The starting design is a 118-residue nanobody modelled against a bacterial isopentenyl-diphosphate Delta-isomerase, which it meets mainly through CDR2 and CDR3. All structures and outcomes here come from computation, not measurement.

Target sequence: MELWDIYNEERIKTGRSIVRGIEMERGDYHLIVHIAIINSKSQMLVQRRQTTKKGWPGKWDISVGGCVIKGERSKQAAQRELREELGINLCFEEKRADFTINFDGGFDDIYVIKGDYDLAELCLQESEVLAVKWIDVDEIMKMIDKDEFVPYPKSYIQLLFDTVIRPVYL

Starting nanobody: QVQLVESGGGLVQPGGSLRLSCAASGFSLRSSIMIWVRQAPGKGPEWIAYILGDRPSNRDDSTKGRFTISRDNAKNTLYLQMTSLKPEDTALYYCARFSIFFHDPIYRGPGTQVTVSS

The two are predicted to dock like this:
Amino acid sequence: MELWDIYNEERIKTGRSIVRGIEMERGDYHLIVHIAIINSKSQMLVQRRQTTKKGWPGKWDISVGGCVIKGERSKQAAQRELREELGINLCFEEKRADFTINFDGGFDDIYVIKGDYDLAELCLQESEVLAVKWIDVDEIMKMIDKDEFVPYPKSYIQLLFDTVIRPVYL
Amino acid sequence: QVQLVESGGGLVQPGGSLRLSCAASGFSLRSSIMIWVRQAPGKGPEWIAYILGDRPSNRDDSTKGRFTISRDNAKNTLYLQMTSLKPEDTALYYCARFSIFFHDPIYRGPGTQVTVSS
Repeated sequence: MELWDIYNEERIKTGRSIVRGIEMERGDYHLIVHIAIINSKSQMLVQRRQTTKKGWPGKWDISVGGCVIKGERSKQAAQRELREELGINLCFEEKRADFTINFDGGFDDIYVIKGDYDLAELCLQESEVLAVKWIDVDEIMKMIDKDEFVPYPKSYIQLLFDTVIRPVYL
Repeated sequence: QVQLVESGGGLVQPGGSLRLSCAASGFSLRSSIMIWVRQAPGKGPEWIAYILGDRPSNRDDSTKGRFTISRDNAKNTLYLQMTSLKPEDTALYYCARFSIFFHDPIYRGPGTQVTVSS
């Protein structure tokens, strides 16, 4: 049973928690994290979501995503999800989210990580991740047009790459 | 108050047609990602089709060409037109609102039962 801390609109903990899967009340928010891993060749590590996932089953997605569970900070959840889904052990204590997306029902903290990883050495969580690969921004955009990738706004995908390629603007 | 209410299910013979409706209140369907999901007894949920903006997409190969998702923005209502129904289409059908960024359903309706049987 996974518990979430409930936040208000200002991202302040309310002191209440909720079991994942119970419908959130209007004005209650939770936290999620996403990680985009971009290598030295300007390619993103993308994952294919398992066909059994509740959301976007079988679609390609950015590197890692998951919920912040009760008692975790955003960076702790990011560290845990990266280890669980891909088997990558990376310390997040010196990291901050690169930006936050406000969505209905919550806050999504986005971490963009530079790294060169050998896909053959990853330990994939088979219940969550069907496959992984390295692809560049143009291929992601084509996959969105073909309905093969989670249909993120293309500007969001571009921003993820820009945090690595053009950091002087951020 | 956000609410999704499905209707239009029922008992239908093989080869028949049904049109499911999902009335939304408390938010605009126009600005939302909406999906139809079905769940048969003892099986996990199965995404049938979704609509993002004006672009419908049918996700399930077994229903492709037979089921069509659409939306009436003036009535704030989502539809699933089903044709050539088969016994294996028997399931609870519900609509759900998703965010691109959060991959669990934000809201879902209670569903409407479709039973395809002689």

Numbering is sequential along each chain, not by an antibody scheme. Binder Ile33, Trp47, Tyr50 and His103 gather around target Trp56. In CDR3, Ile100, Phe101 and Phe102 cover largely hydrophobic surface, including target Pro151, Tyr152 and Phe103. Salt bridges join binder Arg97 to target Asp104, and binder Asp104 to target Arg20. Each candidate is made from, and compared with, the best design so far, called the template.

## Candidate 1: F98W

F98W leaves predicted binding about the same. Binder Phe98 rests against target Gly55, and the larger tryptophan also reaches Lys54 and Trp56. Contacts with target Lys59 and Glu23 disappear elsewhere, perhaps offsetting this. The template stays.

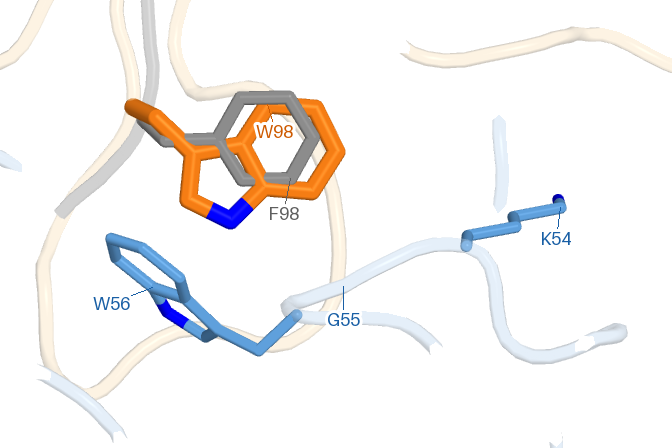
F98W beside target Lys54, Gly55 and Trp56, with the old side chain gray, the new one orange and target residues blue. The close-ups each come from a single predicted structure, whose polar contacts are dashed; the description keeps to bonds found in a majority of the models.

## Candidate 2: R59Q+D104T

R59Q+D104T comes out level in the prediction and is not kept. Glutamine removes a positive charge near target Lys59 but loses the hydrogen bond to the target's Pro57 backbone. Threonine gives up the salt bridge to target Arg20. Relieved repulsion and lost attraction may cancel.

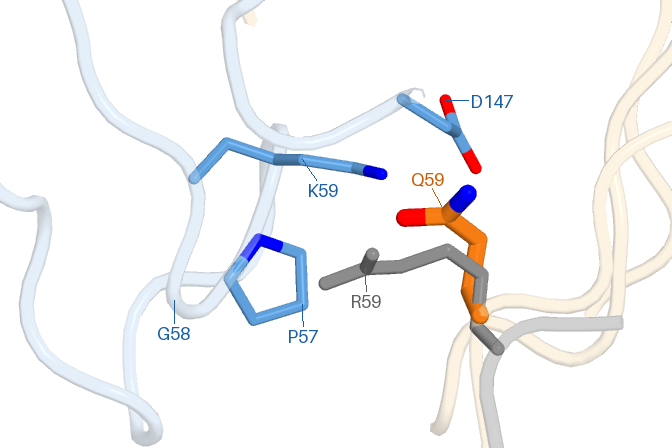
R59Q near target Pro57, Lys59 and Asp147.

## Candidate 3: L29I+S99G

L29I+S99G is expected to make little difference to affinity. Binder position 29 has no lasting target contact with either side chain. Gly99 gains a backbone hydrogen bond to target Trp56, while binder His103 loses its backbone bond to target Gly55, apparently an even trade. Neither mutation is adopted.

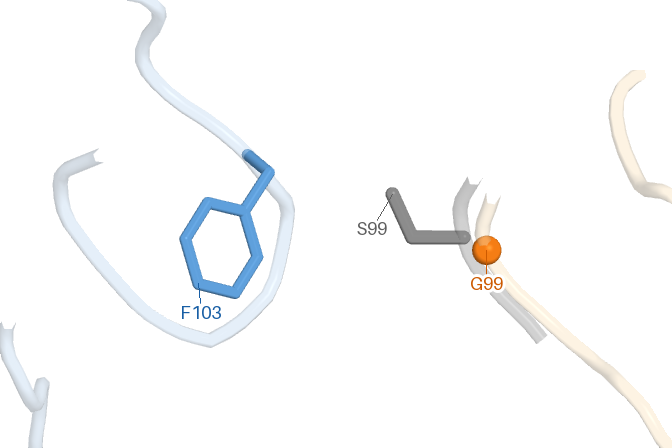
S99G beside target Phe103.

## Candidate 4: I33L

With I33L, the prediction hardly moves. Either isomer at this CDR1 position lies against target Trp56, suggesting some tolerance of shape, although contacts with target Gly55 and Lys59 lapse elsewhere. The template retains Ile33.

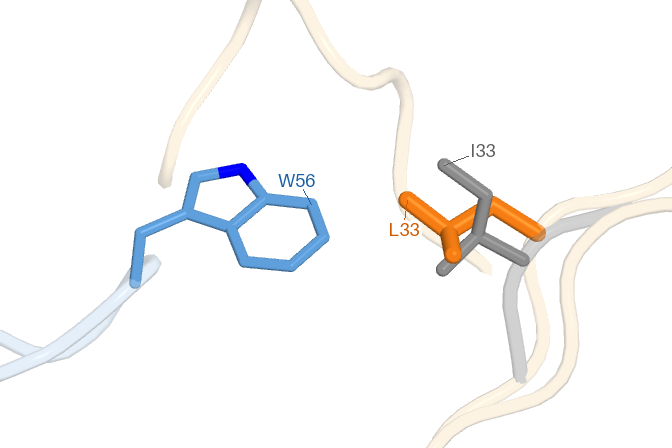
I33L beside target Trp56.

## Candidate 5: F102S

F102S is a better predicted binder and becomes the template. Binder Phe102 touches target Trp4, His30, Ile32 and Phe103, whereas serine keeps only Phe103. In exchange, binder Ile100 gains a backbone hydrogen bond to target Trp56, and binder Asp104 settles against target Trp4 and Arg20. Removing a bulky ring, even a well-connected one, may let the rest of a loop fit better.

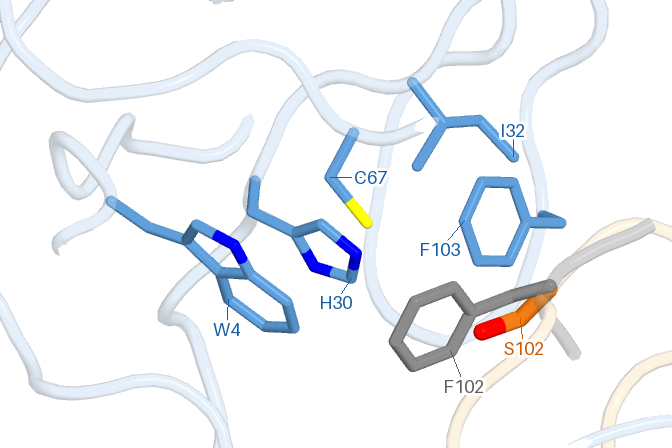
F102S among target Trp4, His30, Ile32 and Phe103.

## Candidate 6: S102F+H103R+I106E

S102F+H103R+I106E comes out behind in the prediction and is dropped. In the template, binder His103 leans on target His34. Arginine adds a hydrogen bond there and a salt bridge to target Asp61, though it approaches the positive Arg49. Glu106 replaces isoleucine's contact with target Asp104 by a nearby like charge. With Phe102 restored, binder Asp104 loses its packing against target Trp4 and Arg20. Undoing F102S is a plausible cause, but this candidate does not isolate it.

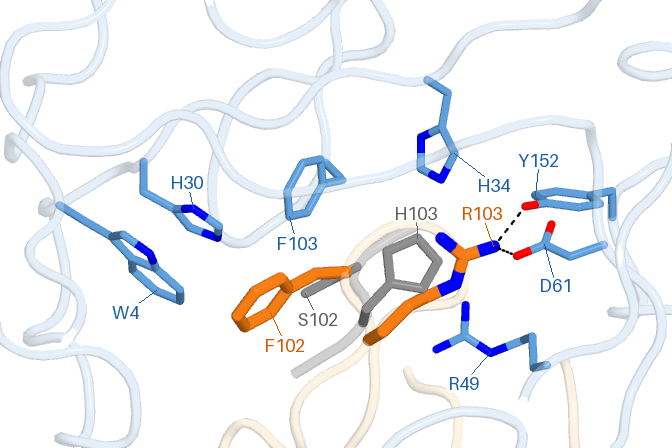
H103R and S102F with target Trp4, His34, Arg49, Asp61 and Phe103.

## Candidate 7: F98V+I100L+H103K

F98V+I100L+H103K is expected to enhance affinity, and all three mutations enter the template. Unlike the histidine it replaces, Lys103 hydrogen-bonds to target His34 and pairs with Asp61, despite the nearby Arg49. Leu100 keeps target Pro151 and Tyr152 and now lies against Trp56, whose hydrogen bond passes to the backbone of binder Ser99. The smaller Val98 lets go of target Gly55.

Lysine's long, charged side chain suits an acidic partner, but arginine makes the same contacts in candidate 6, so the salt bridge alone guarantees no gain.

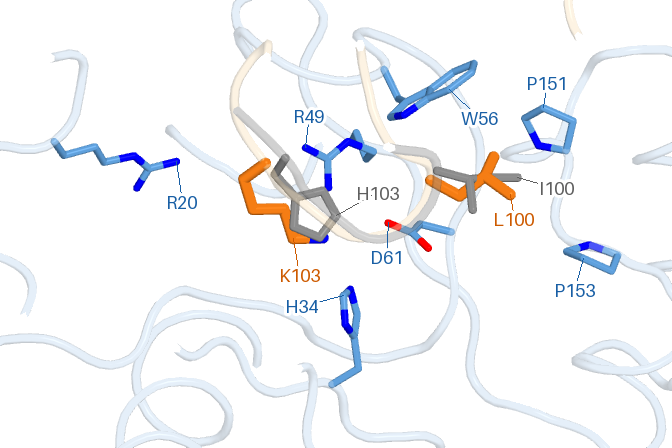
H103K and I100L with target His34, Arg49, Trp56, Asp61 and Pro151.

## Candidate 8: S99G+I106E

S99G+I106E comes out ahead in the prediction and is carried forward. Gly99 preserves serine's backbone hydrogen bond to target Trp56, and Glu106 brings a like charge toward target Asp104, which isoleucine only grazes. These contacts do not explain the gain. Nearby, binder Val98 and Lys103 close onto target Trp56, and the lysine reaches target Val150 while losing its backbone bond to Gly55. Glycine's flexibility may permit this rearrangement. Both mutations appear in earlier candidates that bring no gain, so context probably matters.

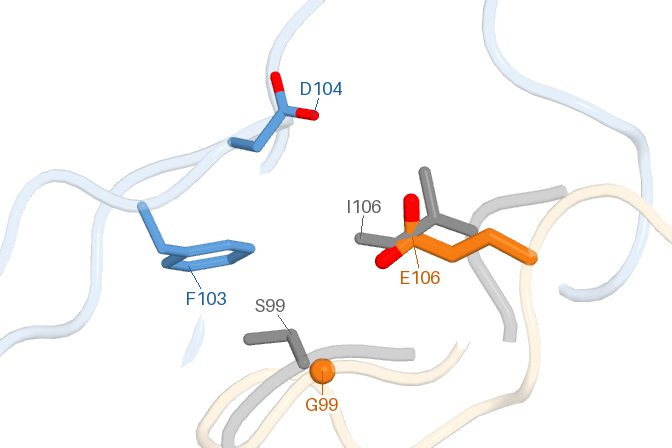
S99G and I106E near target Phe103 and Asp104.

## Candidate 9: Y107R

Y107R ties with the template in the prediction and is set aside. Binder Tyr107 rests on target Glu23, while its replacement finds no stable partner. The binder's neighbouring Arg108 forms a salt bridge with that glutamate instead, which may compensate.

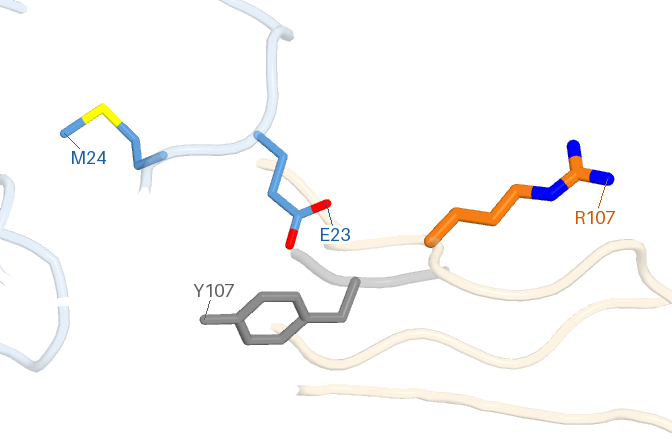
Y107R near target Glu23 and Met24.

## Candidate 10: Y50L+R59H+K103T

Y50L+R59H+K103T is a poorer predicted binder, so the template stands. Leu50 keeps target Trp56 but loses tyrosine's contacts with Asp147 and Pro151. Short, neutral Thr103 lies against target Ile32, Gly66 and Cys67, without lysine's bonds to Asp61, His34 and Tyr152. His59 engages target Pro57 and Lys59, which the template's arginine no longer does, but this seems too little to cover the losses.

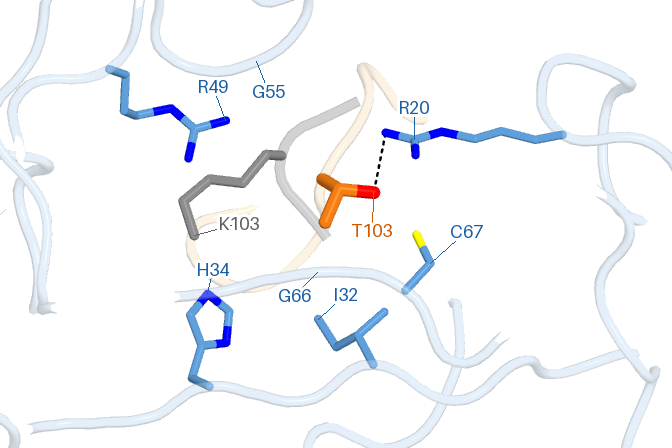
K103T among target Ile32, His34, Gly66 and Cys67.

## Candidate 11: R97L+L100Y

R97L+L100Y is expected to reduce affinity and is discarded. Uncharged Leu97 cannot keep arginine's salt bridge to target Asp104. Tyr100 retains target Pro151 and Tyr152 and adds Pro153, but leaves Trp56. Either loss could be responsible.

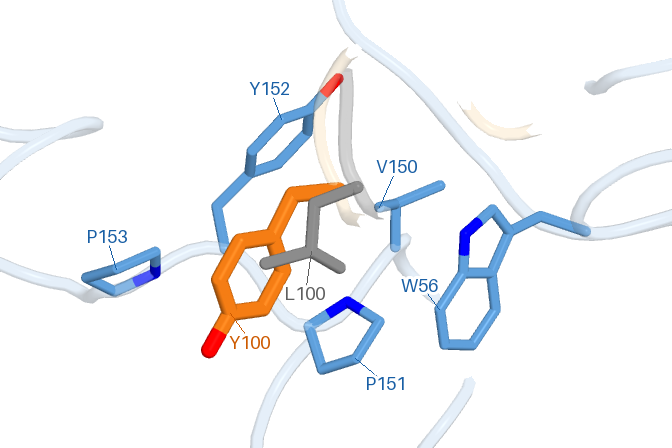
L100Y with target Trp56, Pro151, Tyr152 and Pro153.

## Candidate 12: K103P

K103P falls behind in the prediction, and lysine stays. Proline touches target Trp4, His30 and Cys67, but has neither the reach nor the amino group to bond with Asp61, His34 and Tyr152. This single mutation supports the value of Lys103, although proline's rigid backbone may also disturb the loop: binder Ser102 parts from target Phe103.

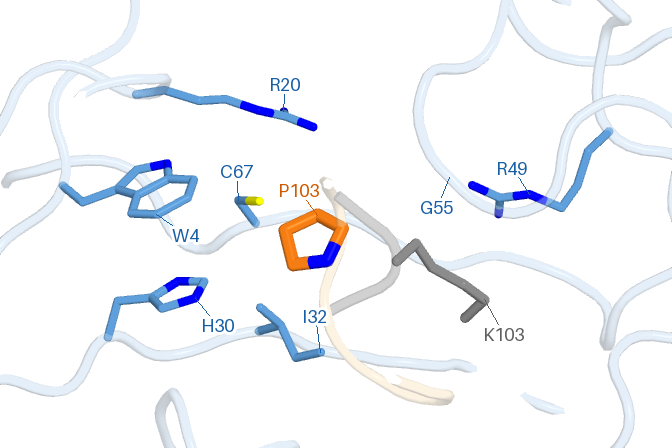
K103P among target Trp4, His30, Arg49 and Cys67.

## Candidate 13: V98F+G99S

V98F+G99S, which restores two starting residues, gives a poorer predicted binder. Phe98 contacts target Gly55 in place of valine's partner Trp56, and Ser99 lacks glycine's backbone hydrogen bond to that tryptophan. The smaller pair, which the template keeps, seems to let CDR3 fit more snugly here.

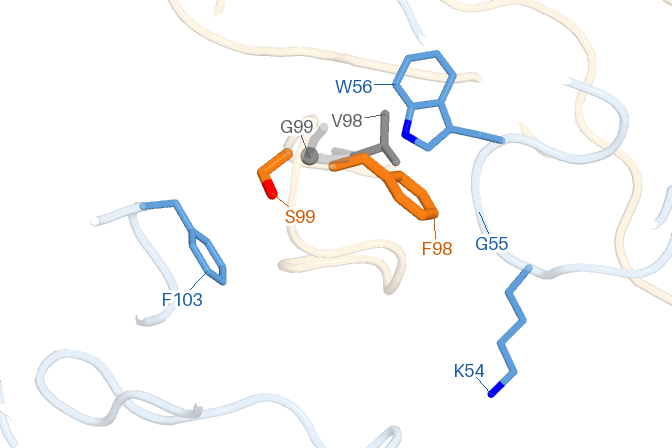
V98F and G99S near target Gly55, Trp56 and Phe103.

## Candidate 14: Y50F+R59L

Predicted affinity is essentially unchanged by Y50F+R59L, and the template remains. Phe50 lacks the hydroxyl that bonds to target Asp147, but its ring still spans Trp56 and Pro151. Leu59 merely brushes target Lys59, replacing a disengaged arginine. The ring may matter more than the hydroxyl, though a new salt bridge from binder Arg55 to target Asp147 could mask a cost.

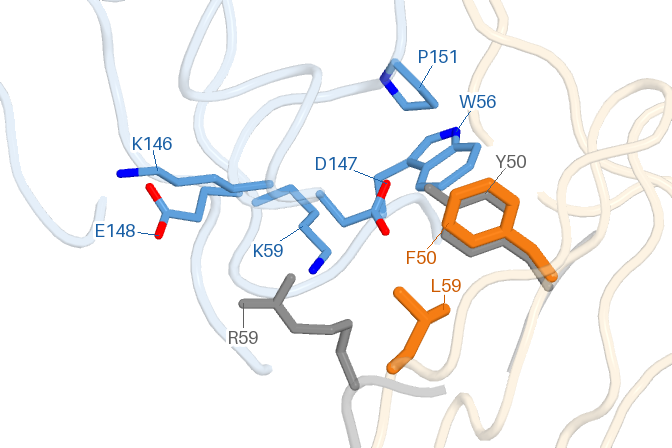
Y50F and R59L with target Trp56, Lys59, Asp147 and Pro151.

## Candidate 15: Y50A+F101I+S102G

Y50A+F101I+S102G comes out far behind in the prediction and is rejected. Ala50 keeps only target Trp56, and Gly102 loses target Phe103. Binder residue 101 leaves the target's Ile101, Tyr152 and Tyr156 for His34, Gly65 and Gly66. The whole nanobody shifts, and its Trp47 and Gly99 lose their hydrogen bonds. The two aromatic rings may help fix its orientation, though the three effects cannot be separated.

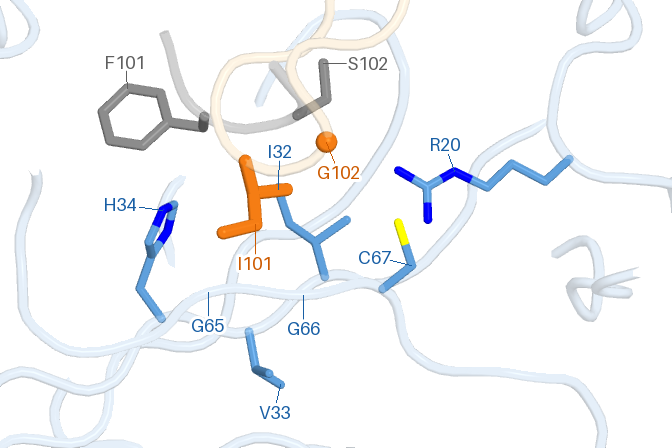
F101I and S102G near target His34, Gly65 and Gly66.

## Candidate 16: R55H+V98R+F101L

R55H+V98R+F101L is a much poorer predicted binder and is not kept. His55 loses arginine's faint contact with target Ile144 and Asp145, and Arg98 only skims target Trp56, where valine sits closely. Leu101 keeps target Ile101 but exchanges Tyr152 and Tyr156 for Phe103 and Asp108. Both large setbacks replace binder Phe101, suggesting, without proving, that these tyrosines favor an aromatic partner.

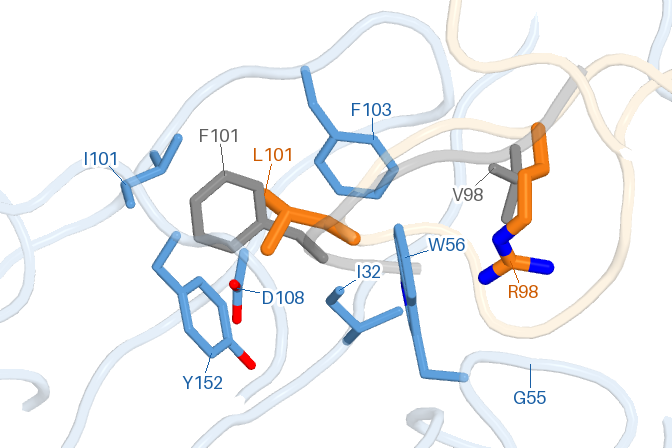
F101L and V98R with target Trp56, Ile101, Phe103, Asp108 and Tyr152.

## The final design and what the target wants

Candidate 8 is the best overall. It carries F98V+S99G+I100L+F102S+H103K+I106E and is a far better predicted binder than the start, with a confidently modelled interface.

Final sequence: QVQLVESGGGLVQPGGSLRLSCAASGFSLRSSIMIWVRQAPGKGPEWIAYILGDRPSNRDDSTKGRFTISRDNAKNTLYLQMTSLKPEDTALYYCARVGLFSKDPEYRGPGTQVTVSS

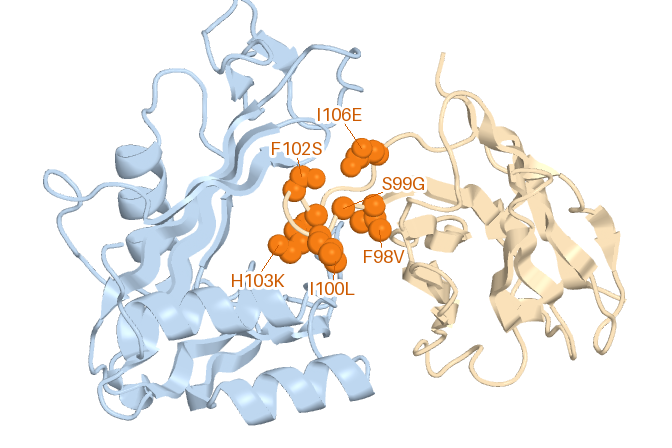
The final complex, with the target pale blue, the binder pale orange and side chains that differ from the start as orange spheres.

The predictions favor enclosing target Trp56 with hydrophobic side chains at binder positions 33, 47, 50, 98 and 100, supported by a backbone hydrogen bond from Gly99. They appear to prefer aromatic rings at 50 and 101, the latter facing target Tyr152 and Tyr156, and compact residues at 98, 99 and 102. Long, positive side chains at 97 and 103 complement target Asp104 and Asp61, respectively, while binder positions 59 and 107 look more tolerant.

The predictions disfavor phenylalanine at 102 and proline at 103. On the weaker evidence of combined mutations, they also argue against removing the rings at 50 and 101, putting tyrosine at 100, or neutralizing 97 or 103.